Interviewer: A tryptophan on one of the target's strands stands out at this site, with valine and leucine nearby. The protein is glutamine N5-methyltransferase from Bifidobacterium, possibly just one domain of it.

The target sequence: MAEIMTIKLGGRTNFVEEIPYGGGAKRSQYGWEEGMTEDQCWEAAQGWWRLEPGRAIRAKLALVLNNDSEVVAIGRIEGVVKGEDRLWLLGKQDATGYEQWLHKHVNRNRSQNPIAYFDEKRFVKPEDVTAETADIIIDDAKN

The starting minibinder, 76 residues long: MSEEEIRKEIAKILRPVVEDLIALFPKVSRINSKNPSEELEELRKILMKLIKEFVKLLKYFKGDDAGDWEVYFKEN

Predicted structure:
Amino acid sequence: MAEIMTIKLGGRTNFVEEIPYGGGAKRSQYGWEEGMTEDQCWEAAQGWWRLEPGRAIRAKLALVLNNDSEVVAIGRIEGVVKGEDRLWLLGKQDATGYEQWLHKHVNRNRSQNPIAYFDEKRFVKPEDVTAETADIIIDDAKN
Amino acid sequence: MSEEEIRKEIAKILRPVVEDLIALFPKVSRINSKNPSEELEELRKILMKLIKEFVKLLKYFKGDDAGDWEVYFKEN
């Protein structure tokens, strides 16, 4: 049973992953802003997070989402380092086999936590993505 | 110095090294992604190994700062 991790980046103007002021979490310099490359998005998504390391390491893929829940990068988790209250994802930006998911949305993600996990079976397979596909996560019963 | 004090001093030395390795890793990964090469991939793998081993050392030398450190790698 494979899971897909999603990592939602906050706005760059808010450099702390804390709440308020227009919904903009303040992220350090690792938040998202328009114009970032896929590699930059992945770099911003690697750290730091509050997450369960074992679950993260078992994820098949990590989808980096912007504030609109658009997929802006795809990565593979190879390790996790926990240091005190900080957790870093060690991995590689690599959308091979999943390029069709880039710039699509994961709108079923209502998590208040930037990190969320979904069963792989809830996702539209890359080969089934069309120009009309906007949201790649499907209803839980769809298969 | 007591053995406990010596261990704490070693942990204080190791901690910034671990932090620097962690900060370096995404930079090497990014360069390797843009300019793939065997040399850069080897460096990336070496950094992963160094992080793993230095976290082990940090945990071995018991300091309050070292007690919470953990590393988890996918089947290596």
């Amino acid at each position: 049973m494979a899971e897909i991790m999603t990592i939602k980046l906050g706005g760059r103007t808010n450099f702390v992953e804390e709440i308020p002021y227009g919904g903009g979490a303040k992220r350090s310099q690792y938040g998202w802003e328009e114009g970032m490359t896929e590699d930059q998005c992945w770099e911003a998504a690697q750290g730091w997070w509050r997450l369960e390391p074992g679950r993260a390491i078992r994820a098949k893929l990590a989808l980096v989402l912007n504030n609109d829940s658009e997929v802006v990068a795809i990565g593979r988790i190879e390790g996790v380092v926990k240091g005190e209250d900080r957790l870093w994802l060690l991995g590689k930006q690599d959308a091979t086999g999943y390029e069709q998911w880039l710039h699509k949305h994961v709108n079923r993600n209502r998590s208040q936590n930037p990190i969320a996990y979904f069963d792989e079976k809830r996702f539209v397979k890359p080969e089934d993505v069309t120009a009309e596909t906007a949201d790649i996560i499907i209803d839980d019963a769809k298969n | 110095m007591s053995e406990e004090e010596i261990r704490k001093e070693i942990a204080k030395i190791l901690r910034p090294v671990v932090e620097d390795l962690i900060a370096l890793f995404p930079k090497v990964s990014r360069i390797n992604s843009k300019n793939p090469s065997e040399e850069l991939e080897e460096l990336r793998k070496i950094l992963m190994k160094l992080i793993k081993e230095f976290v082990k050392l940090l945990k071995y030398f018991k300091g309050d700062d070292a007690g919470d450190w953990e590393v988890y790698f996918k089947e290596n």

How do they meet?

Designer: The structures and all changes in binding discussed here come from prediction, not measurement. That tryptophan is the target's W88, and the binder's I22 rests against it and the neighboring V81. The binder's E70, Y72 and K74 form backbone hydrogen bonds with the target's K82, V80 and E78, pairing strand with strand. Around these, binder arginines form salt bridges with target glutamates.

Interviewer: What happens with D65Y/W69E/Y72N?

Designer: This mutant is predicted to bind far worse, with no reliable placement on the target. The binder's D65 has no lasting contact to lose, but its W69 normally covers the target's V81, K82 and G83, and its Y72 lies against P53. Trading two aromatic rings for smaller polar groups plausibly removes useful packing, though the replacements cannot be judged separately.

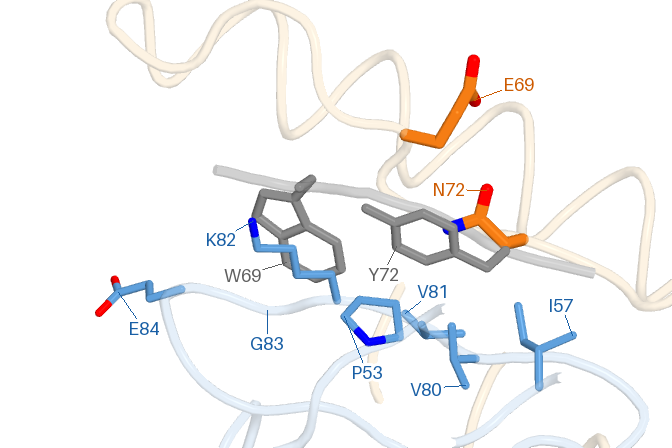
Y72N and W69E near the target's P53, V81, K82 and G83, with old side chains gray, new ones orange and target residues blue. Here and below, any dashes link polar atoms that lie close in one sampled model; a bond that most other predictions lack is treated as absent in the text.

Interviewer: And M48K/W69Y/F73K?

Designer: It is expected to be a much weaker binder, and its position is also uncertain. In the starting design, M48 touches the target's E78, and F73 meets the target's G79 and L90. Both become charged while the ring at binder position 69 shrinks, and any of these could be responsible. The starting design remains the running best.

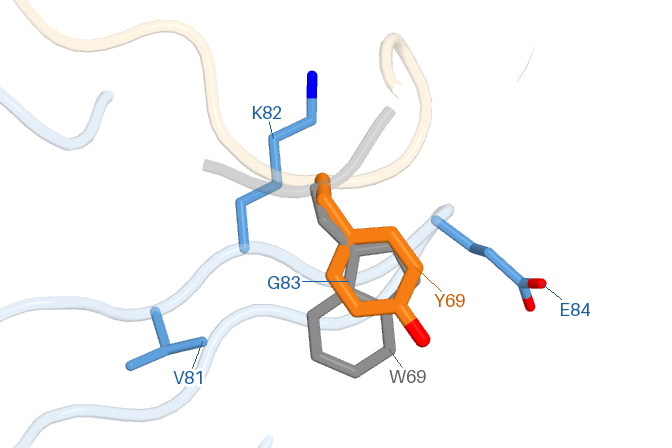
W69Y, laid onto the earlier design's pose, beside the target's V81, K82, G83 and E84.

Interviewer: How does F25Y/D68K fare?

Designer: It is predicted to bind better and becomes the running best. In binder helix 1, Y25 keeps the phenylalanine's packing against the target's L90, reaches G91 and adds a hydrogen bond to E78. Tyrosine suits a spot where a nonpolar surface borders an acid. D68K removes a negative charge near the target's E84, which gains a salt bridge from the binder's K62 and contact with its W69. Either replacement could supply the gain.

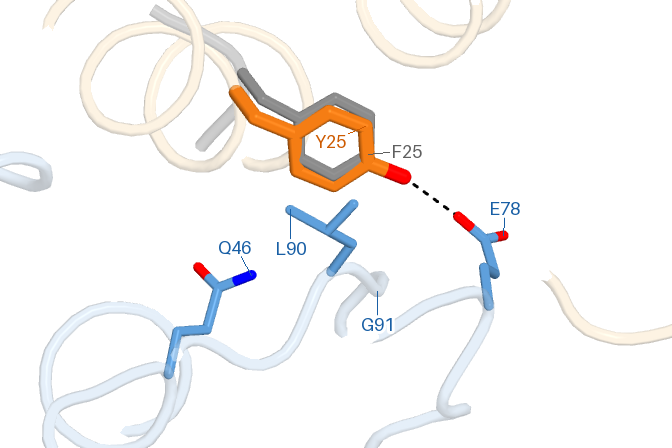
F25Y among the target's Q46, E78, L90 and G91.

Interviewer: What about S33P?

Designer: Predicted binding is about the same, so S33 stays. This helix 1 serine hydrogen-bonds to the backbone of the target's Q93, whereas proline only grazes that area. A new salt bridge from the binder's K27 to the target's E43 may offset the loss.

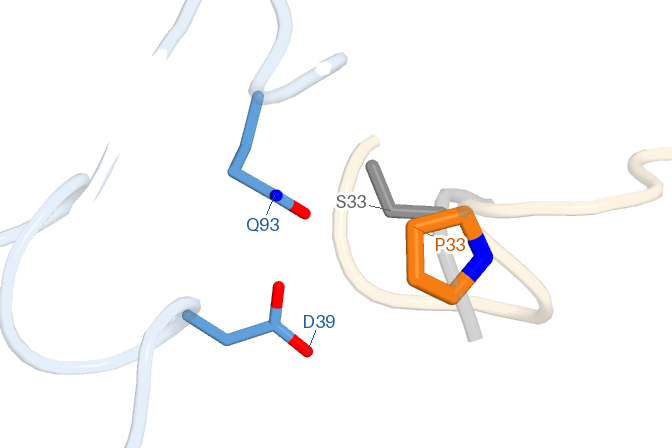
S33P near the target's D39 and Q93.

Interviewer: What does F73N do?

Designer: It is level with the running best by the score and is not kept. In this design the strand residue F73 only skims the target's I57, E78, G79 and L90. Asparagine skims the first three, so the ring seems to contribute little.

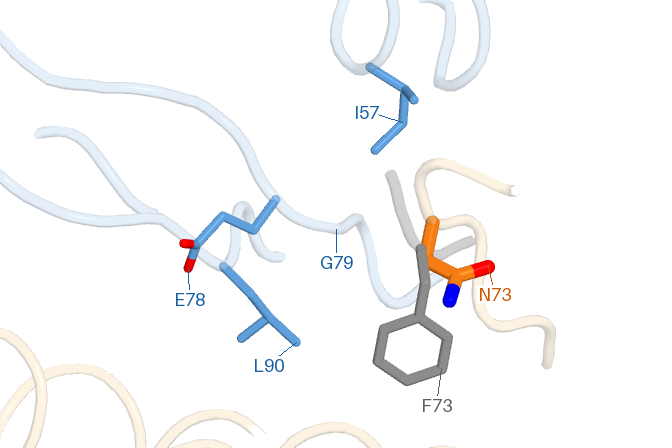
F73N beside the target's I57, E78, G79 and L90.

Interviewer: And A23V/K74Y?

Designer: That mutant is expected to be a weaker binder. Valine extends the helix 1 contact from the target's G22 to Y21. Just past the binder's strand, tyrosine keeps the backbone pairing with the target's E78, but loses the lysine's packing on that residue and its hydrogen bond to the A59 backbone. Lysine's flexible, positive side chain may fit better there, although the valine could also be at fault.

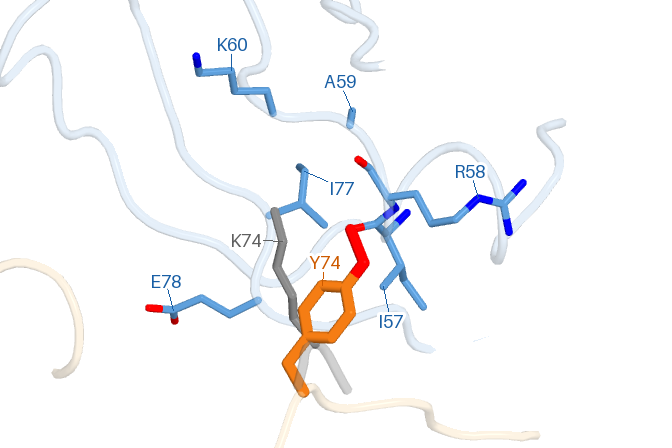
K74Y with the target's I57, A59 and E78.

Interviewer: What comes of R44A?

Designer: Binding is predicted to be essentially unchanged, and the running best keeps R44. Alanine gives up the salt bridge from binder helix 2 to the target's E78 and makes no stable contact instead. That ion pair appears dispensable, perhaps because water competes well for surface charges.

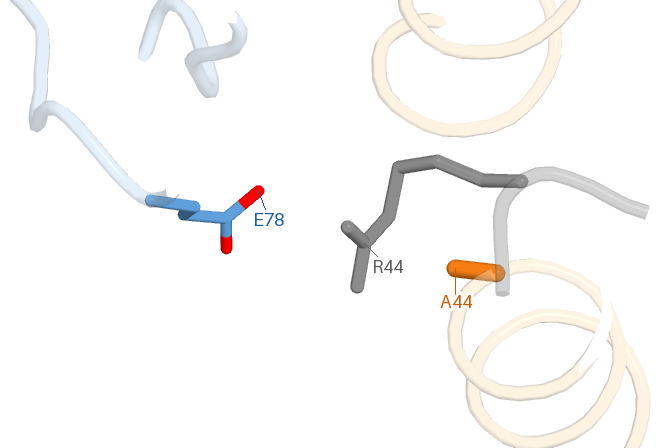
R44A opposite the target's E78.

Interviewer: How about M48K/Y72V?

Designer: It is expected to bind about as well, and neither replacement is adopted. Lysine loses the methionine's contact with the target's E78. Valine, which favors strands, shifts the side-chain packing from the target's P53 and V80 to I57 while preserving the backbone hydrogen bond to V80. That bond may matter more than the ring.

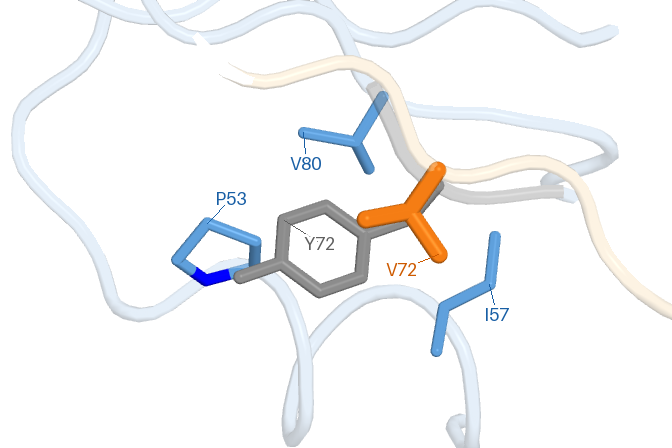
Y72V near the target's P53, I57 and V80.

Interviewer: And M48P?

Designer: It is far inferior by the score, with no dependable bound arrangement. The lysine mutant also loses the contact with the target's E78, so that loss is an unlikely cause. Proline lacks a backbone NH and probably disrupts binder helix 2.

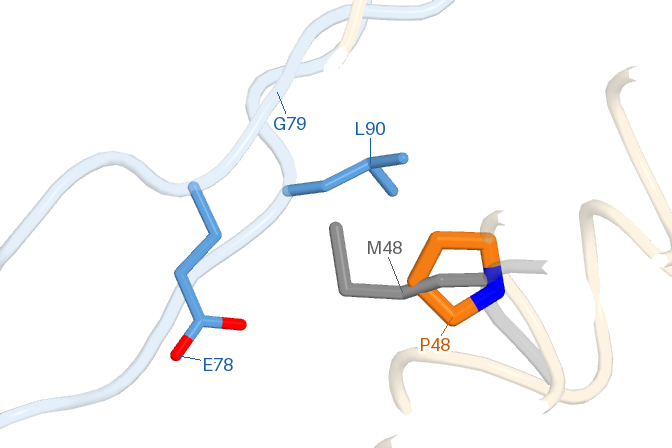
M48P facing the target's E78, G79 and L90.

Interviewer: What about S29G/E70D/V71H?

Designer: This one is predicted to bind worse. Glycine removes the hydrogen bond from binder helix 1 to the backbone of the target's G91. On the binder's strand, D70 retains the backbone bond to the target's K82 but no longer packs against it, and H71 only brushes the target's V81, where valine makes a proper nonpolar contact. The cost cannot be assigned to one replacement.

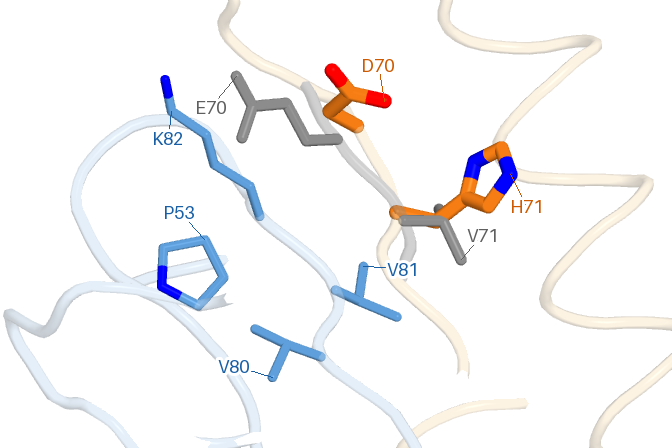
E70D and V71H alongside the target's V80, V81 and K82.

Interviewer: How does F73E do?

Designer: It is superior by the score and becomes the running best. The contacts do not explain why. Like the phenylalanine, glutamate only lightly touches the target's I57, E78 and G79, and it no longer reaches L90.

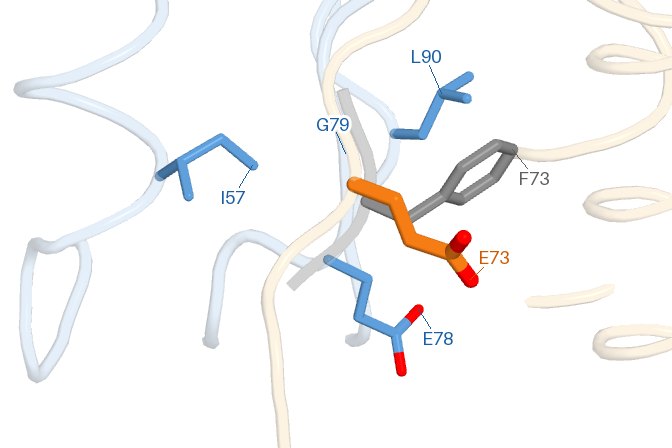
F73E next to the target's I57, E78, G79 and L90.

Interviewer: And A66G?

Designer: The mutant is expected to be a stronger binder, so G66 is carried forward. Neither residue at this helix 3 position holds a contact with the target, and the binder's S29 even loses its hydrogen bond to the target's G91. Glycine might ease the backbone's approach to the strand, but that is conjecture.

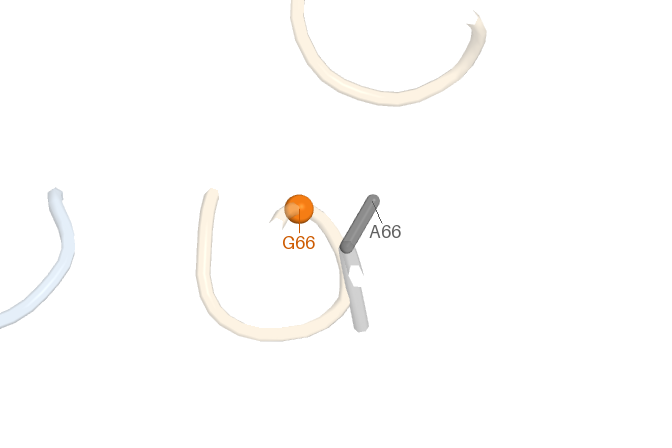
A66G, with no target residue close enough to be drawn.

Interviewer: What happens with E19A/I51Q/E73P?

Designer: It is predicted to bind much worse, and no convincing pose emerges. In the running best, E19 and E73 touch the target only lightly, while I51 in helix 2 rests on the target's L90. Glutamine makes that contact polar, and proline could distort the binder's pairing strand. Both are plausible causes.

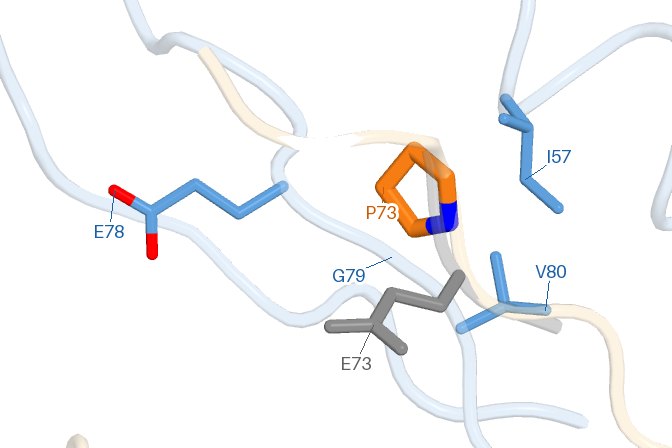
E73P beside the target's I57, E78, G79 and V80.

Interviewer: What about R15A?

Designer: It is inferior by the score. The helix 1 arginine forms a salt bridge with the target's loop residue E84, which alanine cannot reach. Since this is a lone replacement, it suggests that this ion pair matters, unlike the one made by the binder's R44.

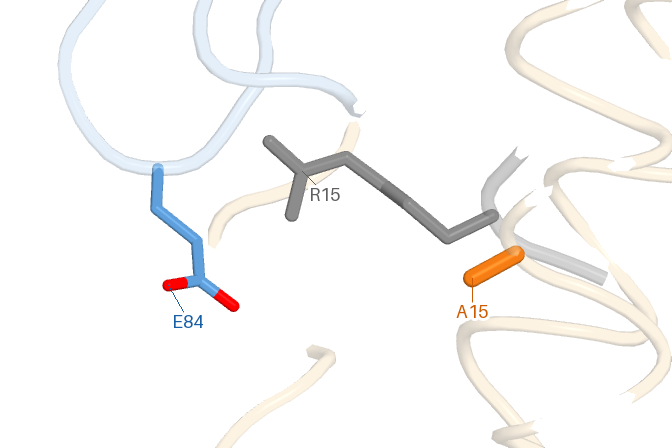
R15A opposite the target's E84.

Interviewer: And E73S?

Designer: Predicted binding hardly changes, and E73 stays. Serine skims the same target residues, while the binder's K74 moves its hydrogen bond from the target's A59 backbone to that of I77. A negative charge therefore seems unnecessary at binder position 73.

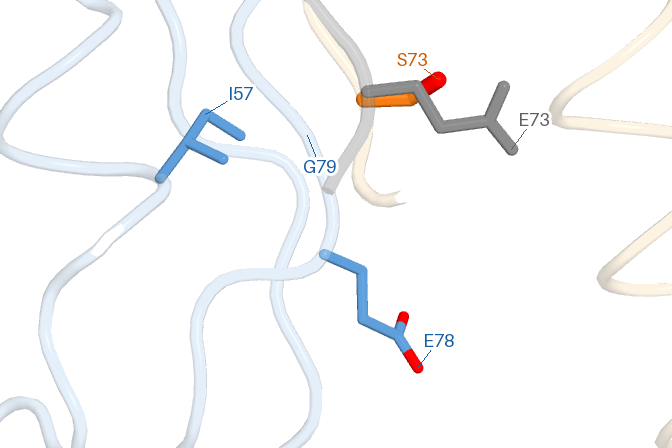
E73S near the target's I57, E78 and G79.

Interviewer: How does P26R/N32D/G67E fare?

Designer: It is predicted to bind better and takes over as the running best. In binder helix 1, P26 simply rests on the target's E43 and Q46. Arginine lies against Q46 and W88 and hydrogen-bonds to the backbones of Q46 and L89, using both its long stem and its polar tip. D32 gains a salt bridge with the target's K92, where asparagine has no steady partner, and binder position 67 stays out of contact. A few contacts elsewhere disappear. The new helix 1 interactions probably outweigh them, but no replacement is isolated.

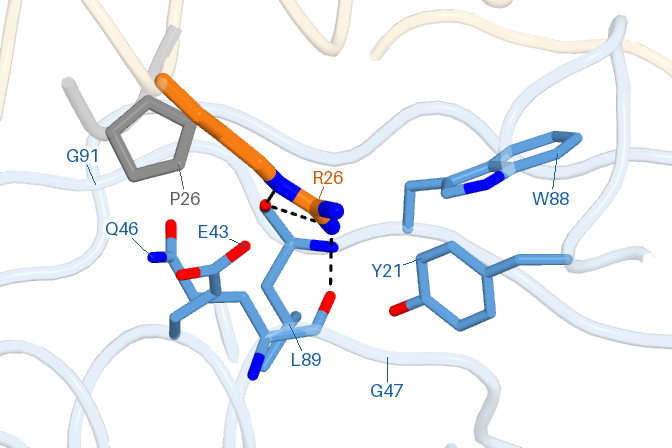
P26R among the target's E43, Q46, W88 and L89.

Interviewer: And R26I/W69F/E73I?

Designer: That is expected to be a far weaker binder. I26 touches the target's I19 and L90 but cannot make the arginine's hydrogen bonds. W69 spans the target's V81 through E84 plus W88 and hydrogen-bonds to E84, whereas phenylalanine reaches only Y21 and V81. I73 remains peripheral. The target's W88 loses contact with binder positions 22, 26 and 69, which may explain much of the decline.

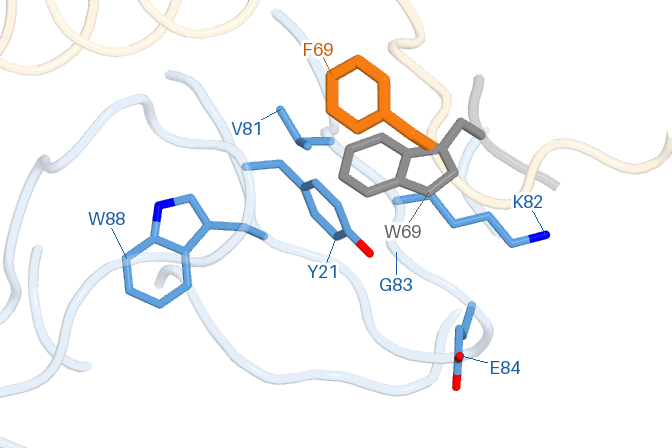
W69F with the target's Y21, V81, E84 and W88.

Interviewer: Which design comes out best overall?

Designer: The one carrying F25Y/P26R/N32D/A66G/G67E/D68K/F73E. It is predicted to bind far better than the start, and its interface is modelled with confidence.

Its sequence: MSEEEIRKEIAKILRPVVEDLIALYRKVSRIDSKNPSEELEELRKILMKLIKEFVKLLKYFKGDDGEKWEVYEKEN

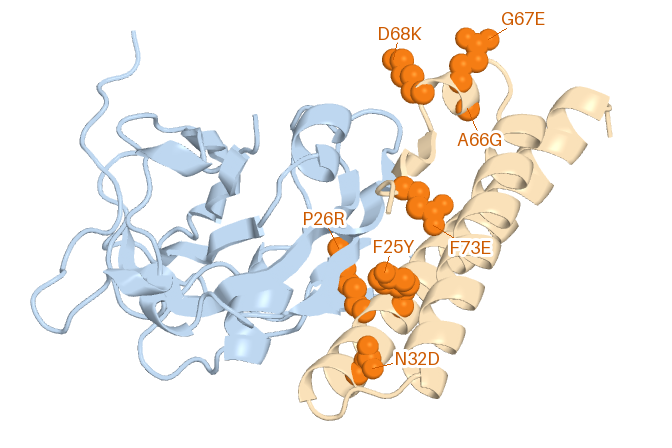
The final complex, with the target pale blue, the binder pale orange and side chains that differ from the start as orange spheres.

Interviewer: So what does this target want from a binder?

Designer: The predictions favor a strand whose backbone pairs with the target's E78, V80 and K82, beside nonpolar cover for V81, W88 and L90. The binder's I22 and W69 provide much of that cover. Every mutant replacing W69 is predicted to bind far worse, though each has other replacements too.

Around that core, they favor side chains that both pack and hydrogen-bond, such as the binder's Y25, R26 and K74, and an acid at binder position 32 facing the target's K92, all on evidence from combined replacements. The clearest case for a charge is the binder's R15 opposite the target's E84. Binder position 44 can do without its arginine, position 73 accepts polar residues, and position 66 prefers glycine to alanine. The predictions argue against proline at binder position 48, and more tentatively against proline in the pairing strand or stripping away the side chains around the target's W88.